Mutations in an antibody Fv directed against UniProt Q9V1V9

The target is the protein with UniProt accession Q9V1V9: MSFVVIITGIPGVGKSTITRLALQRTKAKFKLINFGDLMFEEAVKAGLVNHRDEMRKLPLEIQRDLQMKVAKKISEMARQQPILLDTHATIKTPHGYLLGLPYEVIKTLNPNFIVIIEATPSEILGRRLRDLKRDRDVETEEQIQRHQDLNRAAAIAYAMHSNALIKIIENHEDKGLEEAVNELVEILDLAVKEYA

The starting Fv, with heavy (HC) and light (LC) chains each numbered sequentially, is: VH: QVQLVQSGAEVKKPGASVKVSCETSGYTFTTYLISWVRQAPGHGLEWMGSITPSSGRTNYAQKLQGRVTMTTDTSTSTAYMELRSLRSDDTAVYYCARDRLWYYGLDVWGQGTLVTVSS VL: DIQMTQSPSSVSASVGDRVTITCRASQGISKTLNWFQHKPGKAPKLLIYDASSLQSGVPSRFSGSGSGTDFTLTISSLQPEDFATYYCQQADSFPWTFGQGTRLEIK

Backbone model:
Amino acid sequence: MSFVVIITGIPGVGKSTITRLALQRTKAKFKLINFGDLMFEEAVKAGLVNHRDEMRKLPLEIQRDLQMKVAKKISEMARQQPILLDTHATIKTPHGYLLGLPYEVIKTLNPNFIVIIEATPSEILGRRLRDLKRDRDVETEEQIQRHQDLNRAAAIAYAMHSNALIKIIENHEDKGLEEAVNELVEILDLAVKEYA
Amino acid sequence: QVQLVQSGAEVKKPGASVKVSCETSGYTFTTYLISWVRQAPGHGLEWMGSITPSSGRTNYAQKLQGRVTMTTDTSTSTAYMELRSLRSDDTAVYYCARDRLWYYGLDVWGQGTLVTVSS
Amino acid sequence: DIQMTQSPSSVSASVGDRVTITCRASQGISKTLNWFQHKPGKAPKLLIYDASSLQSGVPSRFSGSGSGTDFTLTISSLQPEDFATYYCQQADSFPWTFGQGTRLEIK
């Protein structure tokens, strides 16, 4: 059997910290996979690129096939241990938002859960402004909320093409980190029954 | 529809070079890779290398590294394979094929080019 | 490099027979396995891609199965035009590698 959890959230929600802490605390032995990192790894193995910035220069059809290769590889891994898949549900472009996971990819992954990490727009803006070297995308609070709304809508669309349950986890600056981690651990611990 | 048309047969002496062309039509040339595969008499299929036309990036079989060069001309939608320092065991039929990688494979092939290397 | 081992090296069979050819990869390749038919004087022809997907224009008597390291090509009812050499090829990672081939002779 397989157990796949997709975790997503727009930049600034604290997803990586929550993920790291939850993996330390869960009873299940999850493998953490970043979808983009695995895409890069597979492209390097295939001799298509040497550096990550070359990934966007690949022909579009090759990028689509690479997504499918990675999805199939993750599906095979999931037969042996539970997978926590870190990826973007949406990608902002100058002309609109691109869905990060095409239908064929979602169908292949067949996730059990799609976990959305969220925070208030003001919290997200505050975190982005503190990261001067990394956050060059200065969105307003209204734009941040629209991005989170679209990210949530994308997750719903992905759930319609799978049996996944959607879980929204709020990461507030006060006590929210510990609560967010515990909520994620509760989901991850469900995997113990699937592999027991 | 999709066609790959190769240059004609060649007879070469040991130590010479050969350059085989592969002209494509019926699709956007830069969308997929071109792979080169050869078959020597009495032997199976051997992958020689591949080229990504959009970037010019190549991957060569280890045994041919240093003797093979693959190039493309996007203005003519043509791929080229040059094999240098020819030996008698390079006598083979050389094929180009459109390479869609992992899931669709080598789906359209050229007709083959016989290269004979003899003294 | 991923080694591909085919079995048998050759087979003689009669029209109407069921023929099975196997291919083993030296490491897991998921389903990234293709099958080719190669007749003398012709270019190789893609039969099966992604282990089990039938290429357009290929008769339905051809089928493929398998995942991981073990793969099978089956011809359910052999026809006279099926005389050829058959190759498996892995497409998981460069370098692409072919099996050594299985020569099918029709009695």

All structures and outcomes described here are computed predictions, and none comes from a measurement.

1. HC S50→Y in the starting design greatly strengthens predicted binding. With serine at this CDR-H2 position, the Fv has no reliable placement on the target. Tyrosine lies against target L48 and hydrogen-bonds to the backbone of target A46, G47 and L48, where a helix gives way to a loop. Its ring probably covers the leucine while carrying a hydroxyl to main-chain groups that serine is too short to reach. This design becomes the incumbent, the best so far and the basis for further mutations.

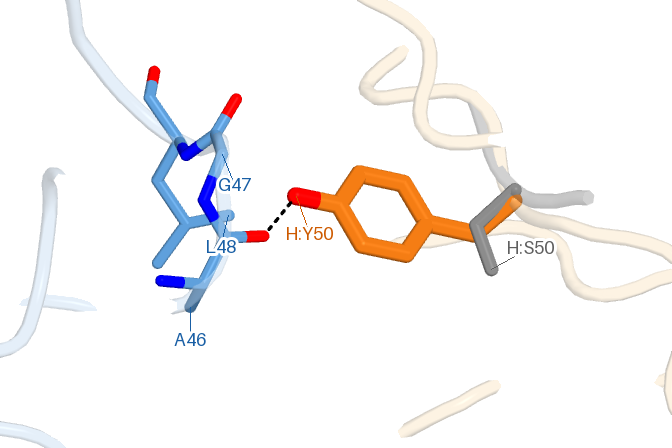
HC S50→Y, with the old side chain in gray, the new one in orange and target A46, G47 and L48 in blue. Throughout, dashed lines are the polar contacts of just the one model drawn; the text goes by what most predictions agree on, which may be fewer bonds.

2. When HC L33→V and HC W102→N are introduced into the incumbent, predicted binding is greatly weakened. In the incumbent, HC L33 in CDR-H1 contacts target L48 and I62, and HC W102 in CDR-H3 rests against target A46, D65, L66 and K69. The mutant can no longer be placed with confidence. Both mutations remove nonpolar surface, which may explain the loss, but their effects cannot be separated. Neither is kept.

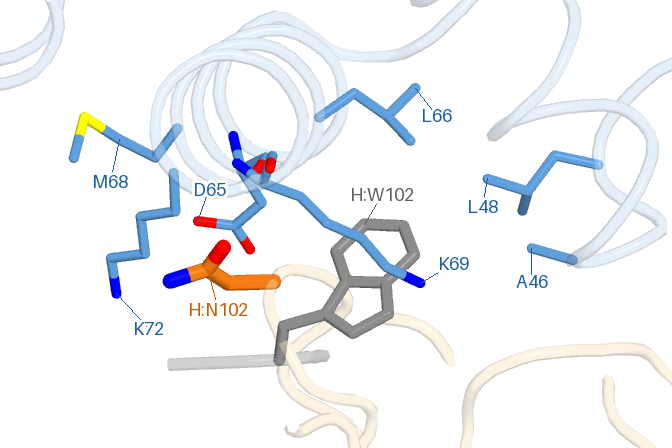
HC W102→N with target A46, L48, D65, L66, M68, K69 and K72.

3. Assuming the binder acquires HC T30→L and HC W102→D, the complex is expected to be far less stable. HC T30 in CDR-H1 only grazes target P59, so HC W102 has much more contact to lose. Again, no dependable binding mode emerges. Aspartate removes the aromatic ring and would bring a negative charge near target D65. Together with design 2, this suggests that small polar residues are ill suited to HC 102, although neither design isolates that position. The incumbent stands.

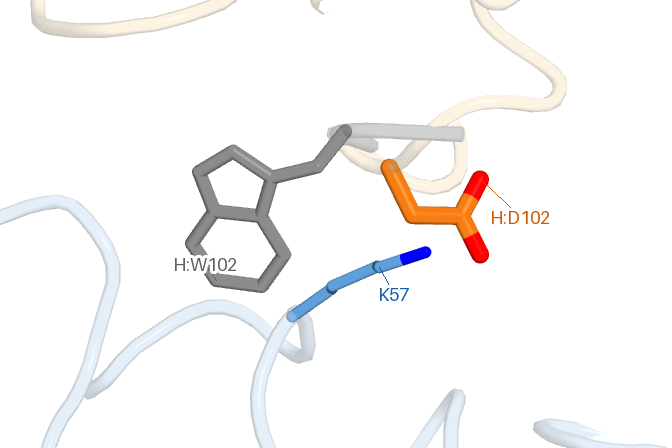
HC W102→D with target K57, the old binder being superimposed on the new pose.

4. With HC L33→M, predicted binding goes down. Leucine touches both target L48 and I62, whereas methionine retains only L48. HC Y50 also loses its packing and hydrogen bond with target L48, and HC Y32 parts from target E61. A new hydrogen bond from HC N59 to the target G47 backbone and a salt bridge from HC R100 to target D65 do not make up for this. The branched leucine appears to fit this hydrophobic patch better than the longer, flexible methionine, and it is retained.

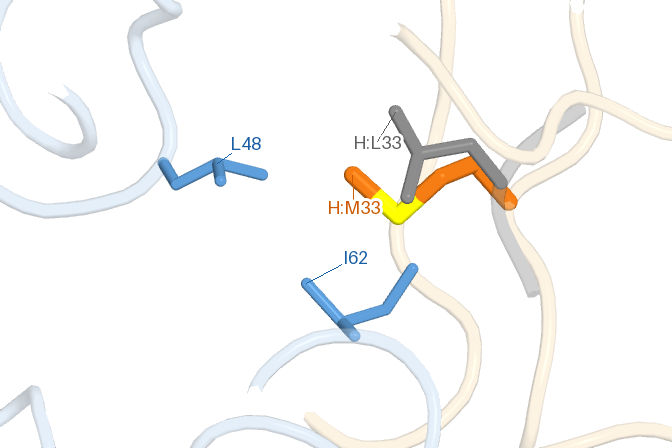
HC L33→M with target L48 and I62.

5. HC W102→Y and LC T32→W together strengthen predicted binding. HC Y102 preserves the packing against target L66 and K69, gives up that against A46 and D65, and hydrogen-bonds to D65 through its own backbone. In CDR-L1, where threonine makes no lasting contact, LC W32 lies along target K69 and K72, whose long aliphatic stems suit an indole ring. HC L101 gains contact with target L66 and the HC Y103 backbone bonds to target D65, while contacts of HC R57 with target N50 and HC Y103 with target K69 disappear. Neither mutation can be credited alone, and both pass into the new incumbent.

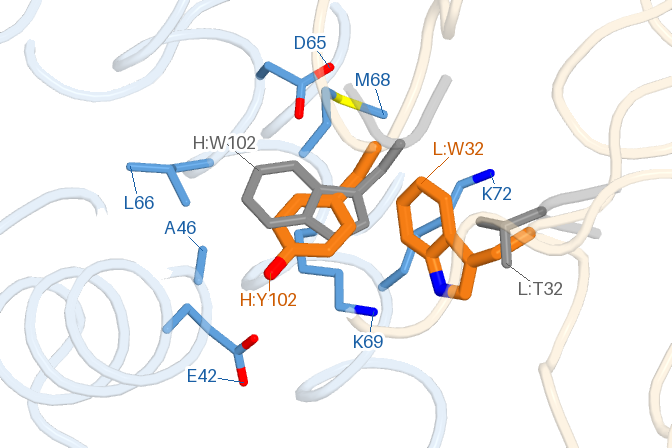
HC W102→Y and LC T32→W with target E42, A46, D65, L66, M68, K69 and K72.

6. When LC K31→N is introduced, modelled binding is essentially unchanged. The lysine in CDR-L1 has no steady partner on the target, and asparagine merely brushes target K72. Packing in CDR-H3 shifts, with HC Y102 trading target L66 for D65, HC L101 leaving target L48 and HC Y103 leaving target M68. Removing a positive charge near target K72 thus seems insufficient by itself. The mutation is not carried forward.

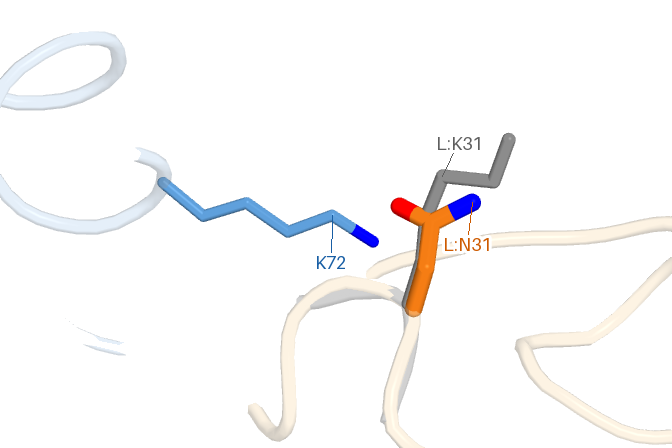
LC K31→N with target K72.

7. If the binder acquires HC Y103→D, the complex is predicted to be much less stable. This CDR-H3 tyrosine sits against target M68 and hydrogen-bonds through its backbone to target D65. With aspartate, the position of the Fv becomes uncertain. Aspartate could in principle make the same backbone bond, so the likely causes are the loss of the ring covering the methionine and repulsion from target D65. The incumbent keeps its tyrosine.

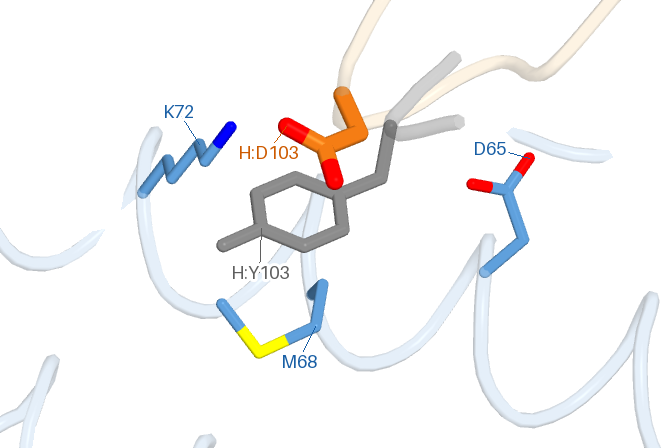
HC Y103→D with target D65, M68 and K72.

8. With LC K31→S, predicted binding stays about where it is. Unlike the lysine, serine forms a hydrogen bond to target K72. LC W32 also reaches target M68 and HC S54 settles against target P59, while HC L101 loses target L48. A bond to an exposed lysine competes with water, which may be why this one brings no clear benefit. The incumbent is unchanged.

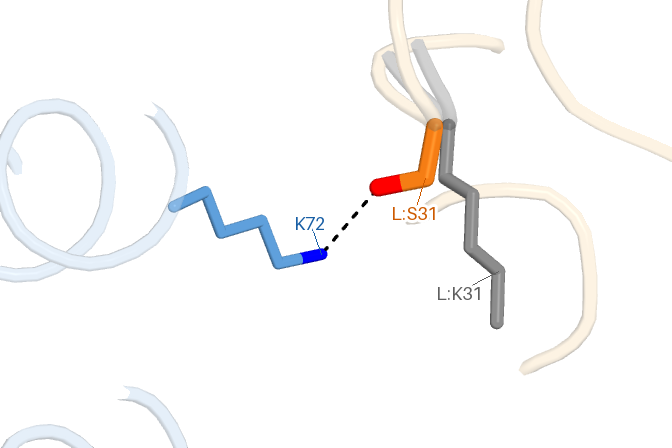
LC K31→S with target K72.

9. LC K31→T in the binder slightly strengthens predicted binding. Threonine replaces the unengaged lysine and hydrogen-bonds to target K72, with no contacts gained or lost elsewhere. Serine bonds to the same residue without a clear gain, so the bond alone does not explain the result. The β-branched threonine may hold its hydroxyl more firmly in place, though the margin is small. This design becomes the incumbent.

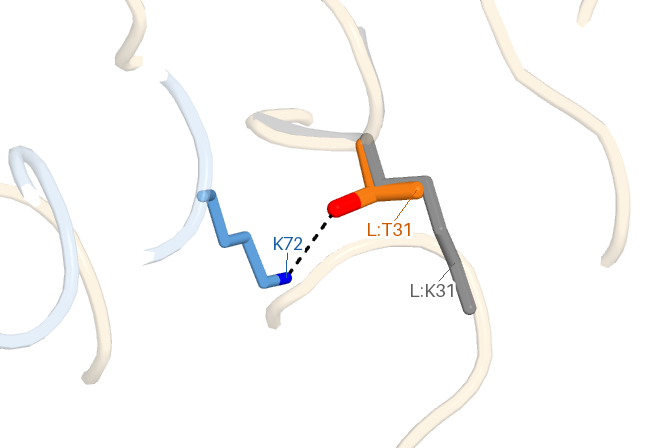
LC K31→T with target K72.

10. When HC Y32→N is introduced into the incumbent, computed binding is left much the same. The CDR-H1 tyrosine leans on target E61, and asparagine hydrogen-bonds to it instead. HC R100 gains a salt bridge to that glutamate, but HC T31 loses contact with it and HC L101 withdraws from target L48. Polar contacts appear to replace packing of similar worth, and the mutation is not adopted.

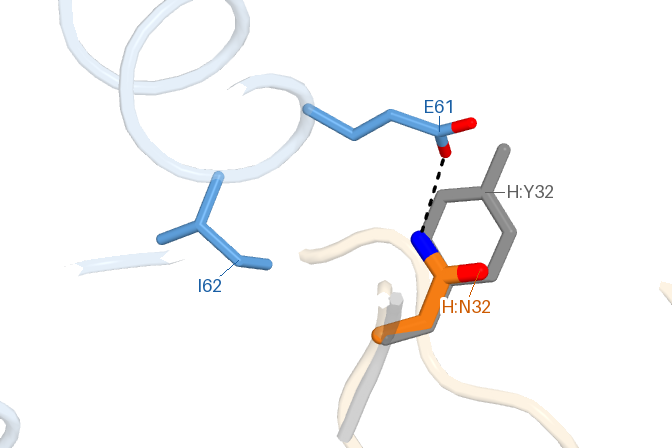
HC Y32→N with target E61 and I62.

11. Assuming the binder acquires HC S54→F, the complex is expected to be about as stable as before. Serine in CDR-H2 scarcely reaches target P59, whereas phenylalanine covers target L58, P59 and I62, and HC R57 gains a bond to the target G47 backbone. However, HC L33 loses target L48 and I62, and HC Y50 loses its bond to the target L48 backbone. The ring seems to gain hydrophobic contact at the expense of its neighbours. Serine is retained.

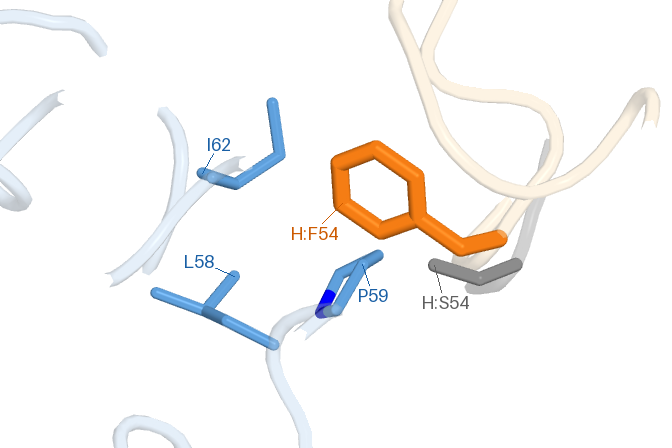
HC S54→F with target L58, P59 and I62.

12. With HC Y32→K and LC W32→D, predicted binding falls. HC K32 forms a salt bridge with target E61 in place of the tyrosine's packing. LC D32 pairs with target K69 and K72, replacing a tryptophan that in the incumbent spans both lysines and target M68. HC T31 also loses target E61, and HC Y50 loses its bonds to the backbone of target G47 and L48. Exposed salt bridges are costly to desolvate and probably do not repay these losses, although the share of each mutation is unknown. Both are discarded.

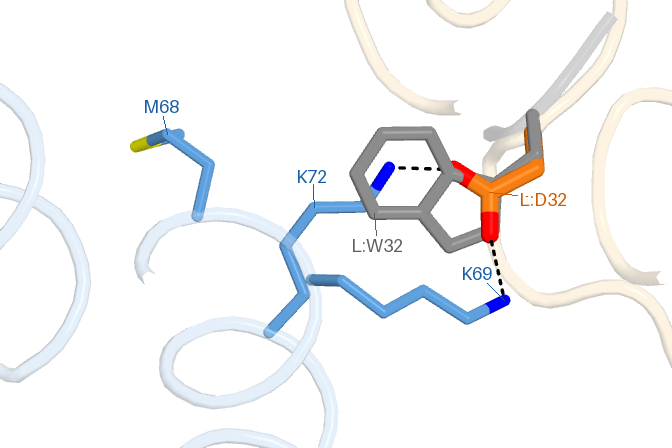
LC W32→D with target M68, K69 and K72.

13. LC W32→Q on its own weakens predicted binding. Glutamine offers a hydrogen bond to target K69 in exchange for the indole's broad contact with target M68, K69 and K72. The heavy chain adjusts as well: HC T52, R57 and R100 gain contact with target P59, N50 and E61, respectively, while HC T31, L101 and Y102 lose target E61, L48 and L66. The result suggests that this helix face, despite its charge, is better matched by a large aromatic surface than by a polar group. Tryptophan stays.

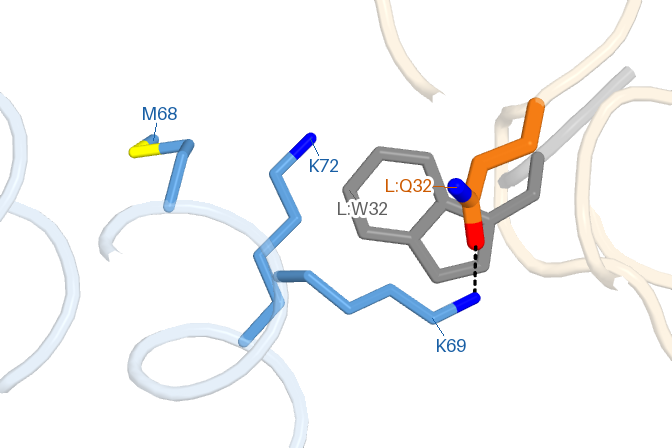
LC W32→Q with target M68, K69 and K72.

14. When HC S54→I is introduced, predicted binding is essentially unaltered. Isoleucine turns the serine's glancing contact with target P59 into firmer packing, but HC L33 loses target I62. As with phenylalanine, added bulk here appears to move hydrophobic contact from one place to another without net benefit. The mutation is not kept.

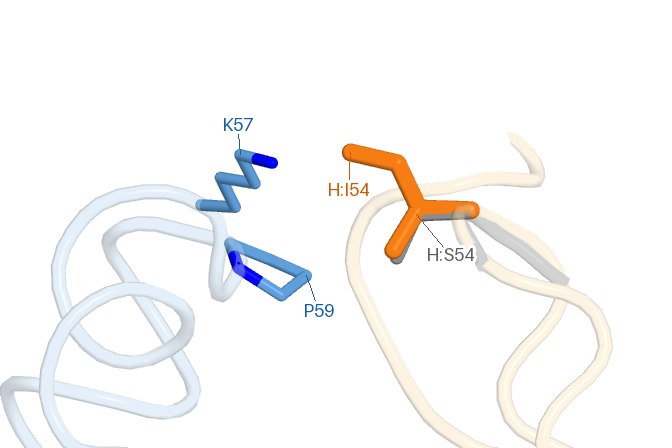
HC S54→I with target K57 and P59.

The best design overall is design 9, which carries HC S50→Y, HC W102→Y, LC K31→T and LC T32→W. It has a confidently modelled interface and is predicted to bind far better than the start. Its sequence is: VH: QVQLVQSGAEVKKPGASVKVSCETSGYTFTTYLISWVRQAPGHGLEWMGYITPSSGRTNYAQKLQGRVTMTTDTSTSTAYMELRSLRSDDTAVYYCARDRLYYYGLDVWGQGTLVTVSS VL: DIQMTQSPSSVSASVGDRVTITCRASQGISTWLNWFQHKPGKAPKLLIYDASSLQSGVPSRFSGSGSGTDFTLTISSLQPEDFATYYCQQADSFPWTFGQGTRLEIK

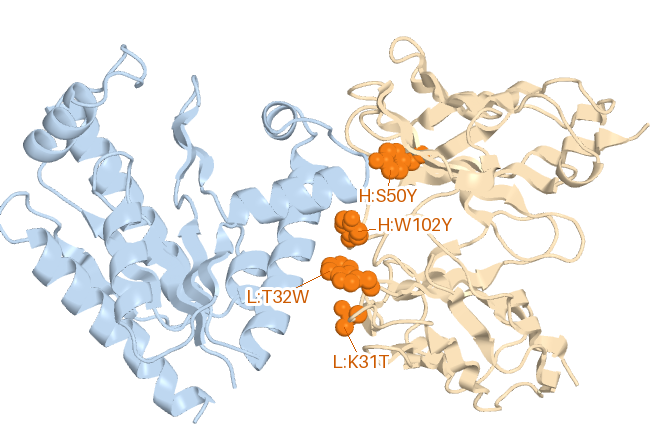
The whole final complex, with the target in pale blue, the binder in pale orange and the side chains that differ from the start as orange spheres.

On this target, the predictions favor a binder that engages both the backbone of target A46 to L48 and the helix face from target E61 to K72. At the first site they favor tyrosine at HC 50, which combines reach, packing and hydrogen bonding, supported by leucine at HC 33 against target L48 and I62. Along the helix they favor aromatic residues: tyrosine at HC 103 on target M68, tryptophan at LC 32 across target M68, K69 and K72, and, alongside that tryptophan, tyrosine at HC 102 on target L66 and K69. Threonine at LC 31 adds a slight predicted gain. The model also shows hydrophobic packing by HC L101 and salt bridges from HC R57, LC D50 and LC D92 to target E54, K72 and K69, respectively, although no mutation tests them.

The predictions disfavor exchanging the central aromatic residues for smaller polar or acidic ones, especially aspartate near target D65, and even where new hydrogen bonds or salt bridges form with the target lysines. Asparagine at HC 32 and larger hydrophobic residues at HC 54 are tolerated without benefit, apparently because the contacts they add displace others.